# Fitting a minibinder to a high-potential iron-sulfur protein

How does a binder cover a surface where greasy side chains sit among small polar ones and exposed loop backbone? That is the problem at this site on a high-potential iron-sulfur protein from Betaproteobacteria, approached here with a 78-residue minibinder. All structures and outcomes below are model predictions, and none is an experimental measurement.

Target sequence: MQTSRRQFMIVAASLASSAALLSKESQAAEMLSESDPTAQTLGYKENATKVDKAKFPKYQAGEACDNCSLYQGKAGAANGPCPIYAGKLVAAKGWCNAYVKKA

Starting binder: SSYMEVKVDNSTFKFKGNFDEREIEEIIKKGKEFFEKNKDEPAGVIKFKLDDKEYVLVFLYDKKKGKVEFIAVKLPPQ

Structure prediction before any mutation:
Amino acid sequence: MQTSRRQFMIVAASLASSAALLSKESQAAEMLSESDPTAQTLGYKENATKVDKAKFPKYQAGEACDNCSLYQGKAGAANGPCPIYAGKLVAAKGWCNAYVKKA
Amino acid sequence: SSYMEVKVDNSTFKFKGNFDEREIEEIIKKGKEFFEKNKDEPAGVIKFKLDDKEYVLVFLYDKKKGKVEFIAVKLPPQ
């Protein structure tokens, strides 16, 4: 009786089904829309270079969510949470008028 | 992602995180003072200290409705 053939089949079958279960929890946080009423009031753009400088003259080149004191994203991430928007995700290279420079 | 809300006249203060009674009173006072000096703006941001802690307060002013919303965030220690 060869036991290694049965063990090989069991191992191969169990590896096929484990990868599909992990994606459900990654969808908990919502991405902030530029059309959100609070985002509109604060002039939020996903790309800081598209900020309306006439309406938001405090904007200066180089300012972005990833160098804002309020930003809660990890270094290098494309987006992260912002408490001004109830923990919705803001683009790391975005900007809004609530910008506060990191110390 | 939840806030504690405090309503004062035509203003709503939303506090993200845990704030004690003294912090709430001081933030409401600071927010009213800051807004009164900036009534021409649809929004404003101020960073300030109480003791050794830093806070950010944002106001959102709906001039048509005469309503102001404040969002208070306590910054992590550095």

The binder lays its strands across the target's helical T38, T41 and L42 and loop residues including L70, P83, I84, A98 and V100. Substitutions are always in the binder, and target residues are marked as such. Each mutant is made from, and compared with, the current lead, initially the starting binder.

## The strands facing the target

In V45F+I71L, the original strand 3 valine rests on target A98 and the strand 5 isoleucine on target I84. Predicted binding is much weaker. The model cannot place this mutant reliably; the ring may be too bulky, but either substitution could be responsible.

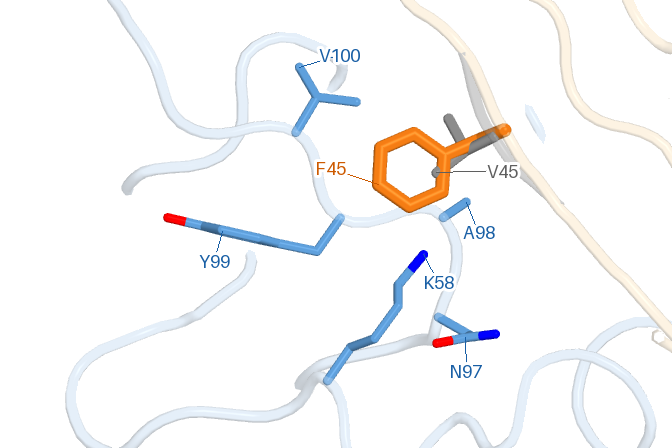
V45F overlaid on the earlier pose near target N97, A98 and V100, with the old side chain gray, the new one orange and target residues blue. Only one of the repeated predictions is pictured each time, with dashes for its possible hydrogen bonds; the text follows the consensus of the predictions, so the two can differ.

A43I+L60M changes a strand 3 alanine that only grazes target T41, L42 and N97, and a strand 4 leucine lying against target T38, T41 and L42. The pair is predicted to strengthen binding and becomes the current lead. I43 reaches target L42, F56 and N97, while M60 keeps the leucine's partners. Binder V58 gains target A98, though Y3 and K47 lose contacts. Filling spare room at 43 is a plausible reason, but the two effects are not separated.

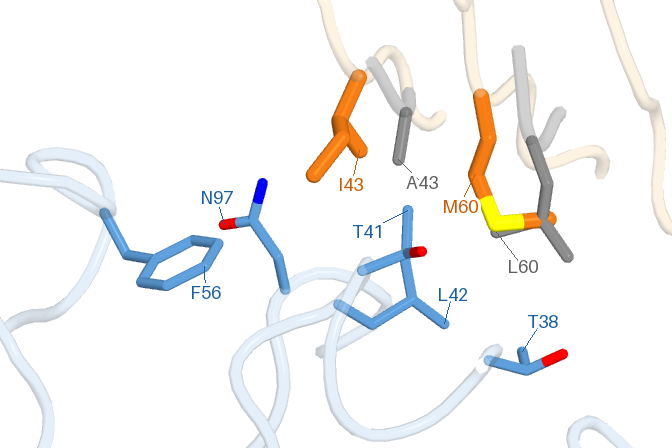
L60M and A43I with target T38, T41, L42, F56 and N97.

I43V+V58F shortens that isoleucine and enlarges the strand 4 valine touching target A98. The mutant is far less likely to bind, by the model. No dependable pose emerges, so lost packing at 43 and crowding at 58 remain guesses.

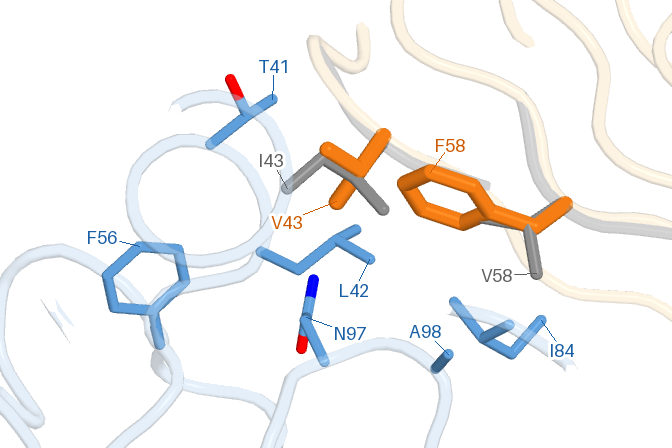
I43V and V58F overlaid on the earlier pose near target L42, F56, I84, N97 and A98.

K47R replaces a strand 3 lysine that just brushes target V100. Predicted affinity is lower. The arginine hydrogen-bonds to the backbone of target K101, but binder I43 loses target F56. The new bond apparently does not repay the cost of accommodating arginine.

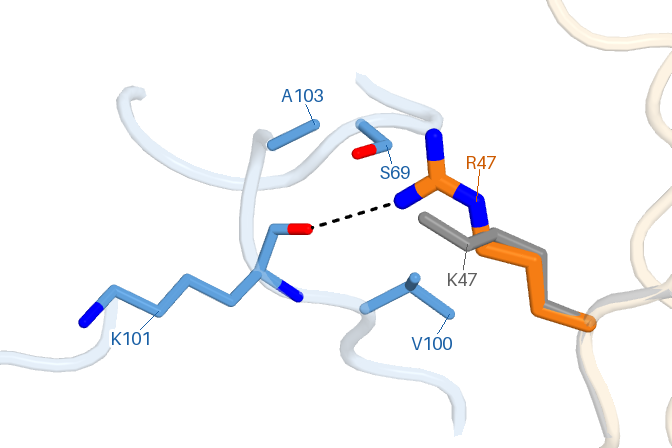
K47R near target S69, V100 and K101, with the old binder overlaid on the new pose.

K7R changes a strand 1 lysine with no lasting target contact. It is predicted to be harmless, with no real gain, and is not kept. Arginine preserves the charge and likewise stays clear of the target.

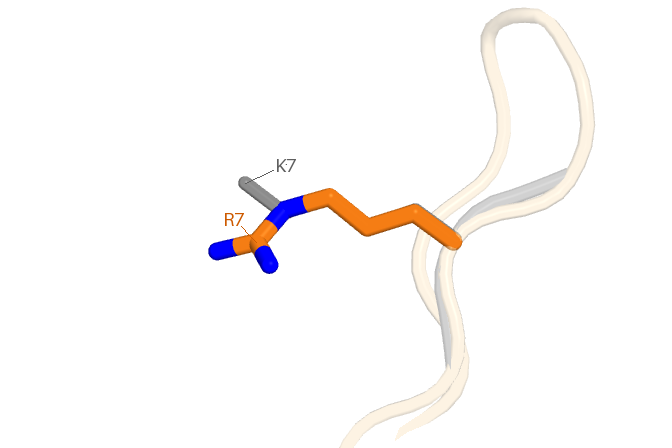
K7R, with the old binder overlaid on the new pose and no target residue close enough to draw.

V56G+V58L alters two strand 4 valines, the first against target L70 and V100, the second against target A98. This is predicted to weaken binding greatly. G56 makes no stable contact, L58 meets target L42 and I84 instead, and the binder shifts. Glycine probably empties a nonpolar contact and loosens the strand, though the leucine may share the blame.

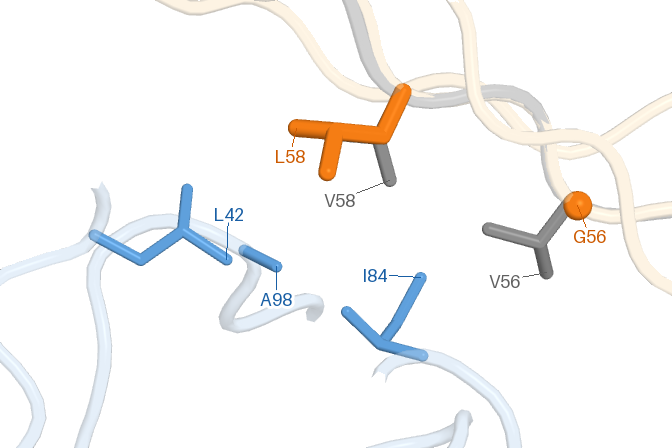
V58L and V56G with target L42, I84 and A98, the old binder overlaid on the new pose.

V56Q changes only the valine between target L70 and V100. Predicted binding is again much weaker, and the model finds no convincing complex. A longer, polar side chain likely suits these hydrocarbon neighbors poorly.

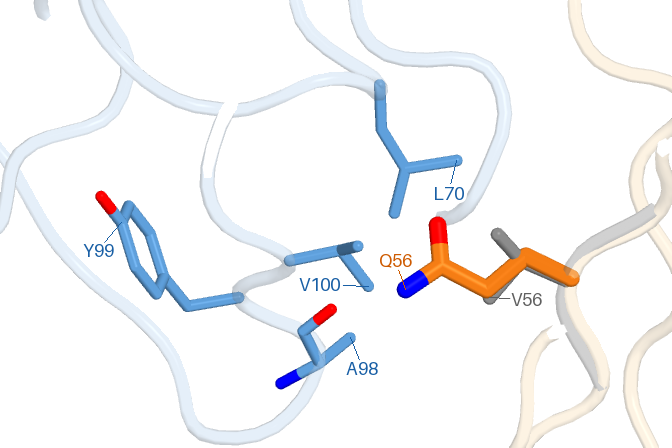
V56Q overlaid on the earlier pose near target L70, A98 and V100.

## The loops and the edge of the sheet

S2G+V45I combines an N-terminal serine lacking steady contacts with the valine on target A98. Predicted affinity is much lower. G2 skims target A86 and I45 still meets target A98, but binder I43 loses target F56 and binder V58 loses target A98. An extra methyl at 45 may lift the neighbors away, although the glycine's effect is not isolated.

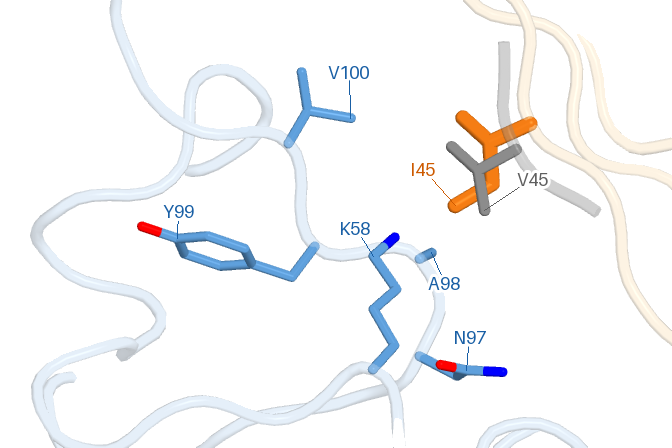
V45I with target N97, A98, Y99 and V100.

S11F+K16A replaces a strand 2 serine away from the interface and a loop lysine that lightly touches target P83, I84 and A86. This mutant is more likely to bind, by the model, and becomes the current lead. F11 makes no steady contact, while A16 settles on target P83. Binder Y3 now touches target A86 and hydrogen-bonds to the backbone of target I84, and binder V73 also reaches target I84; binder I43 loses target F56. Removing a long, charged side chain may let this edge close, though F11 could contribute indirectly.

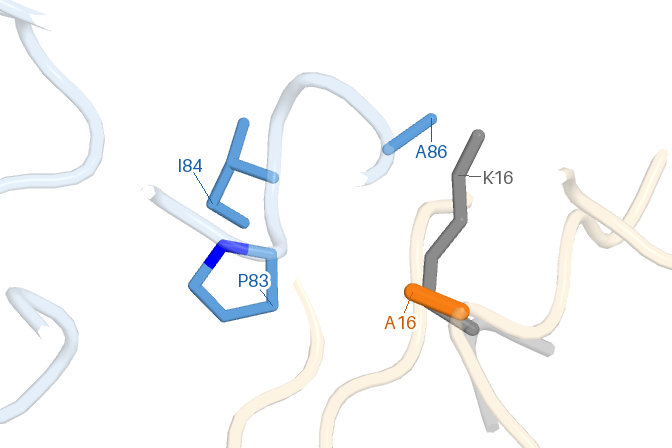
K16A with target P83, I84 and A86.

## Across the target helix and I84

V56I+M60W enlarges the valine on target L70 and V100 and the methionine on target T38, T41 and L42. The pair is predicted to be very harmful. Both positions keep their partners, so the contacts explain little, though excess bulk is a possibility.

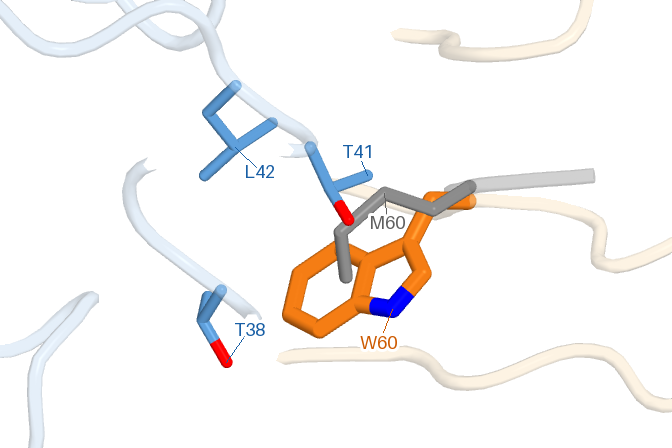
M60W with target T38, T41 and L42.

V58L+M60F changes the valine on target A98 and the same helix-facing methionine. Predicted binding is far weaker. The binder shifts, F60 misses target T38, and L58 again trades target A98 for L42 and I84. Both mutants containing L58 move, suggesting that leucine fits badly here, although it is never tested alone.

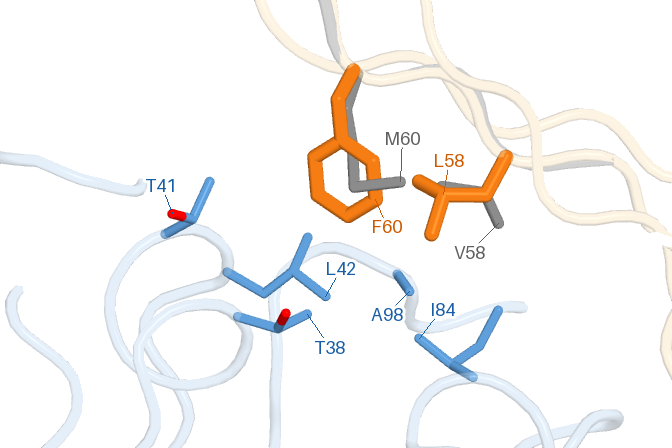
M60F and V58L with target T38, T41, L42, I84 and A98, the old binder overlaid on the new pose.

In S1V+I71R, the original serine barely reaches target A86 and the isoleucine leans on target I84. The substitutions are predicted to weaken binding. V1 contacts target A86, and R71 touches target T38 and I84, hydrogen-bonding to the former and to the latter's backbone. These bonds may not cover the cost of stripping water from a charged group, though V1 could also matter.

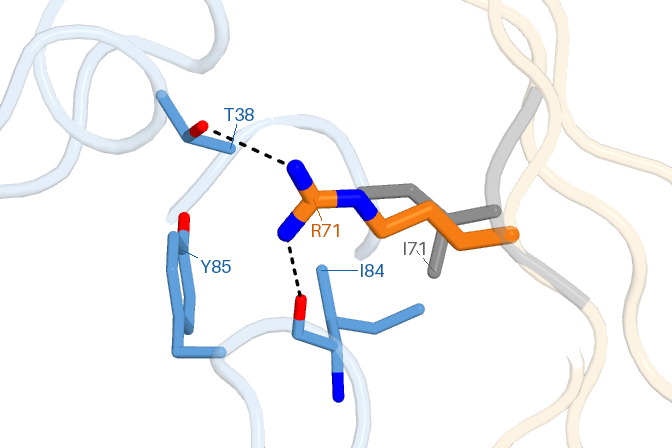
I71R with target T38, I84 and Y85.

## The N-terminus and the interface margins

D20S+K49R changes a loop aspartate and a strand 3 lysine, neither in regular contact with the target. Predicted affinity is essentially unchanged, so the current lead stays. Both new residues remain off the interface, and binder I43 regains target F56 without evident benefit.

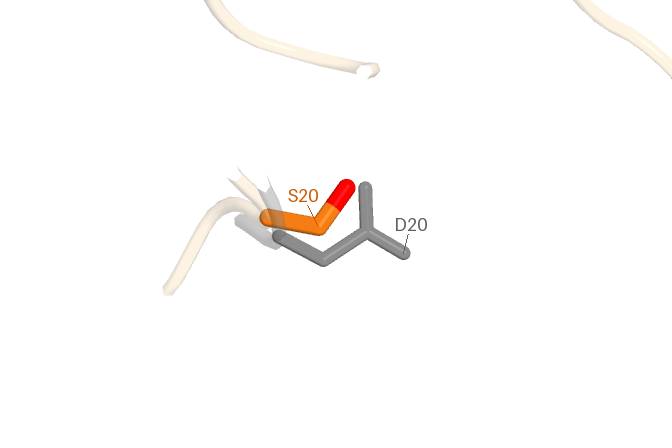
D20S, with no target residue close enough to draw.

S2L+D20S pairs that aspartate substitution with one at the serine now skimming target A86. Predicted binding is about the same, and neither is kept. The new residues find no steady partner, which probably explains the indifference.

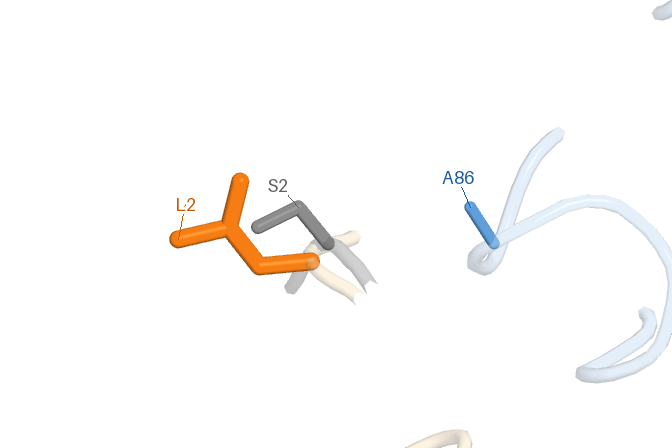
S2L with target A86.

Y3W+I71S replaces the tyrosine that touches target A86 and bonds to the target I84 backbone, and the isoleucine resting on target I84. By the model, this mutant is much less likely to bind. W3 keeps target A86 without the hydrogen bond, S71 hardly reaches target I84, and the pose moves. Lost nonpolar cover at 71 or the larger ring at 3 could be the cause.

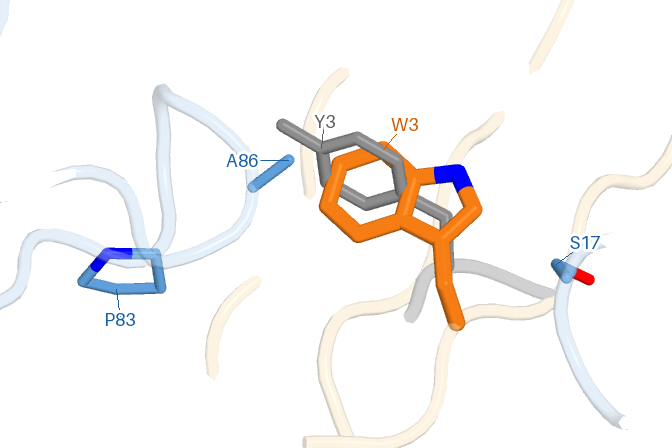
Y3W near target P83 and A86, with the old binder overlaid on the new pose.

I43E puts a charge in place of the isoleucine on target L42 and N97. It is predicted to be harmful. Glutamate hydrogen-bonds to target N97 but gives up target L42, and binder V58 moves from target A98 to L42. Nonpolar packing seems worth more here than the polar bond.

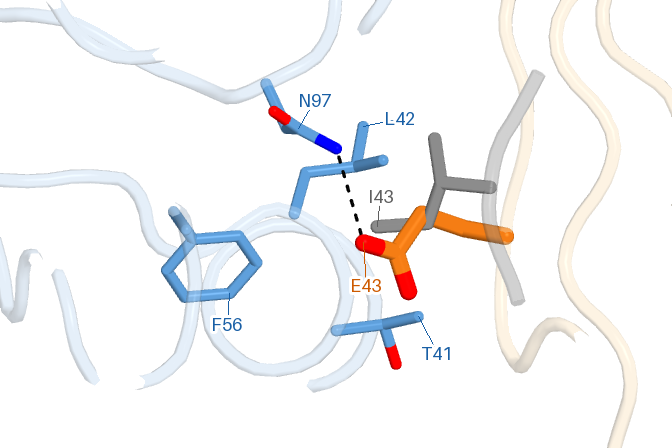
I43E with target T41, L42, F56 and N97.

D20S alone removes the charge of the noncontacting loop aspartate. Predicted affinity holds about level, and the current lead is retained. Serine makes no steady contact either, consistent with both earlier mutants carrying it.

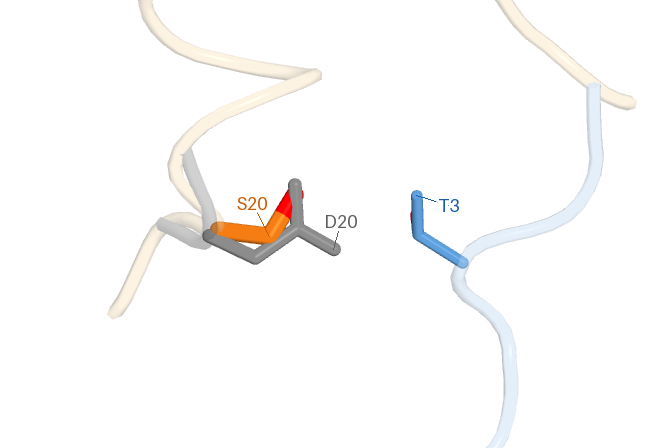
D20S and target T3, with the old binder overlaid on the new pose.

Y3F removes the hydroxyl from the tyrosine that touches target A86 and bonds to the target I84 backbone. It is predicted to strengthen binding and becomes the current lead. F3 keeps target A86, while the hydrogen bond disappears and binder V73 loses target I84. The contacts do not explain the gain; perhaps the hydroxyl costs more to desolvate than its bond returns.

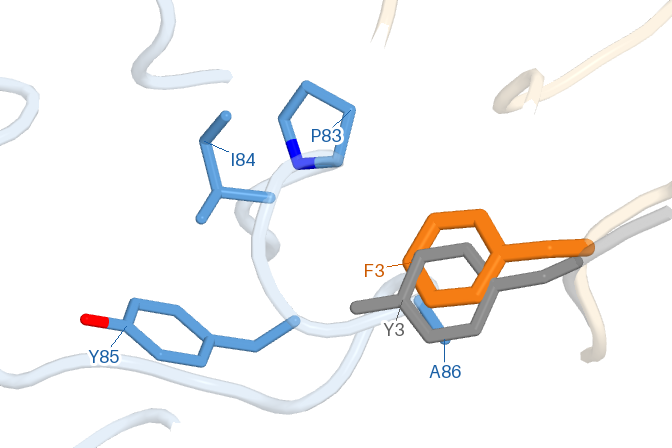
Y3F with target P83, I84, Y85 and A86.

## The whole interface

The best design carries Y3F+S11F+K16A+A43I+L60M. Its predicted binding is far stronger than the starting binder's, and the model is confident in its interface.

Final binder: SSFMEVKVDNFTFKFAGNFDEREIEEIIKKGKEFFEKNKDEPIGVIKFKLDDKEYVLVFMYDKKKGKVEFIAVKLPPQ

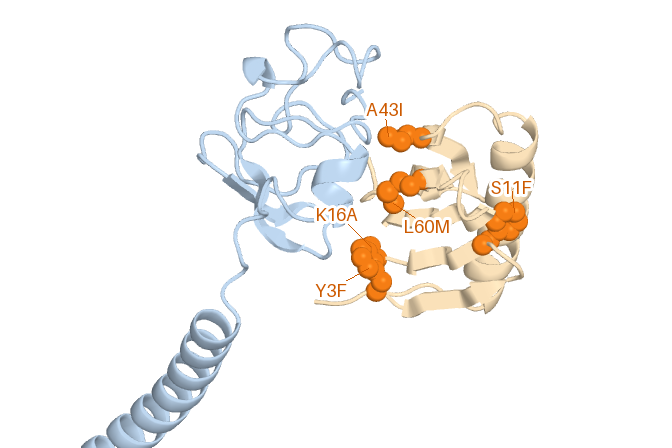
The final complex, with the target pale blue, the binder pale orange and side chains that differ from the start as orange spheres.

The predictions favor a closely fitted nonpolar face. At its center are compact valines: binder V45 and V58 on target A98, and binder V56 between target L70 and V100. Medium-sized hydrophobic residues surround them, with binder I43 on target L42 and N97, flexible M60 along the target helix, I71 on target I84, V73 on target L70 and P83, and L75 on target S69. At the edge, the favored design sets a small A16 against target P83 and a phenylalanine at binder position 3 against target A86.

The predictions disfavor larger residues at binder 45, 56 and 58, aromatic rings at 60, and glycine at 56, although these verdicts come largely from paired substitutions. Single substitutions argue directly against glutamine at 56, glutamate at 43 and arginine at 47. Every mutant that adds a hydrogen bond through a new charged side chain has weaker predicted binding, so on this surface the model favors snug nonpolar packing over extra polar bonds.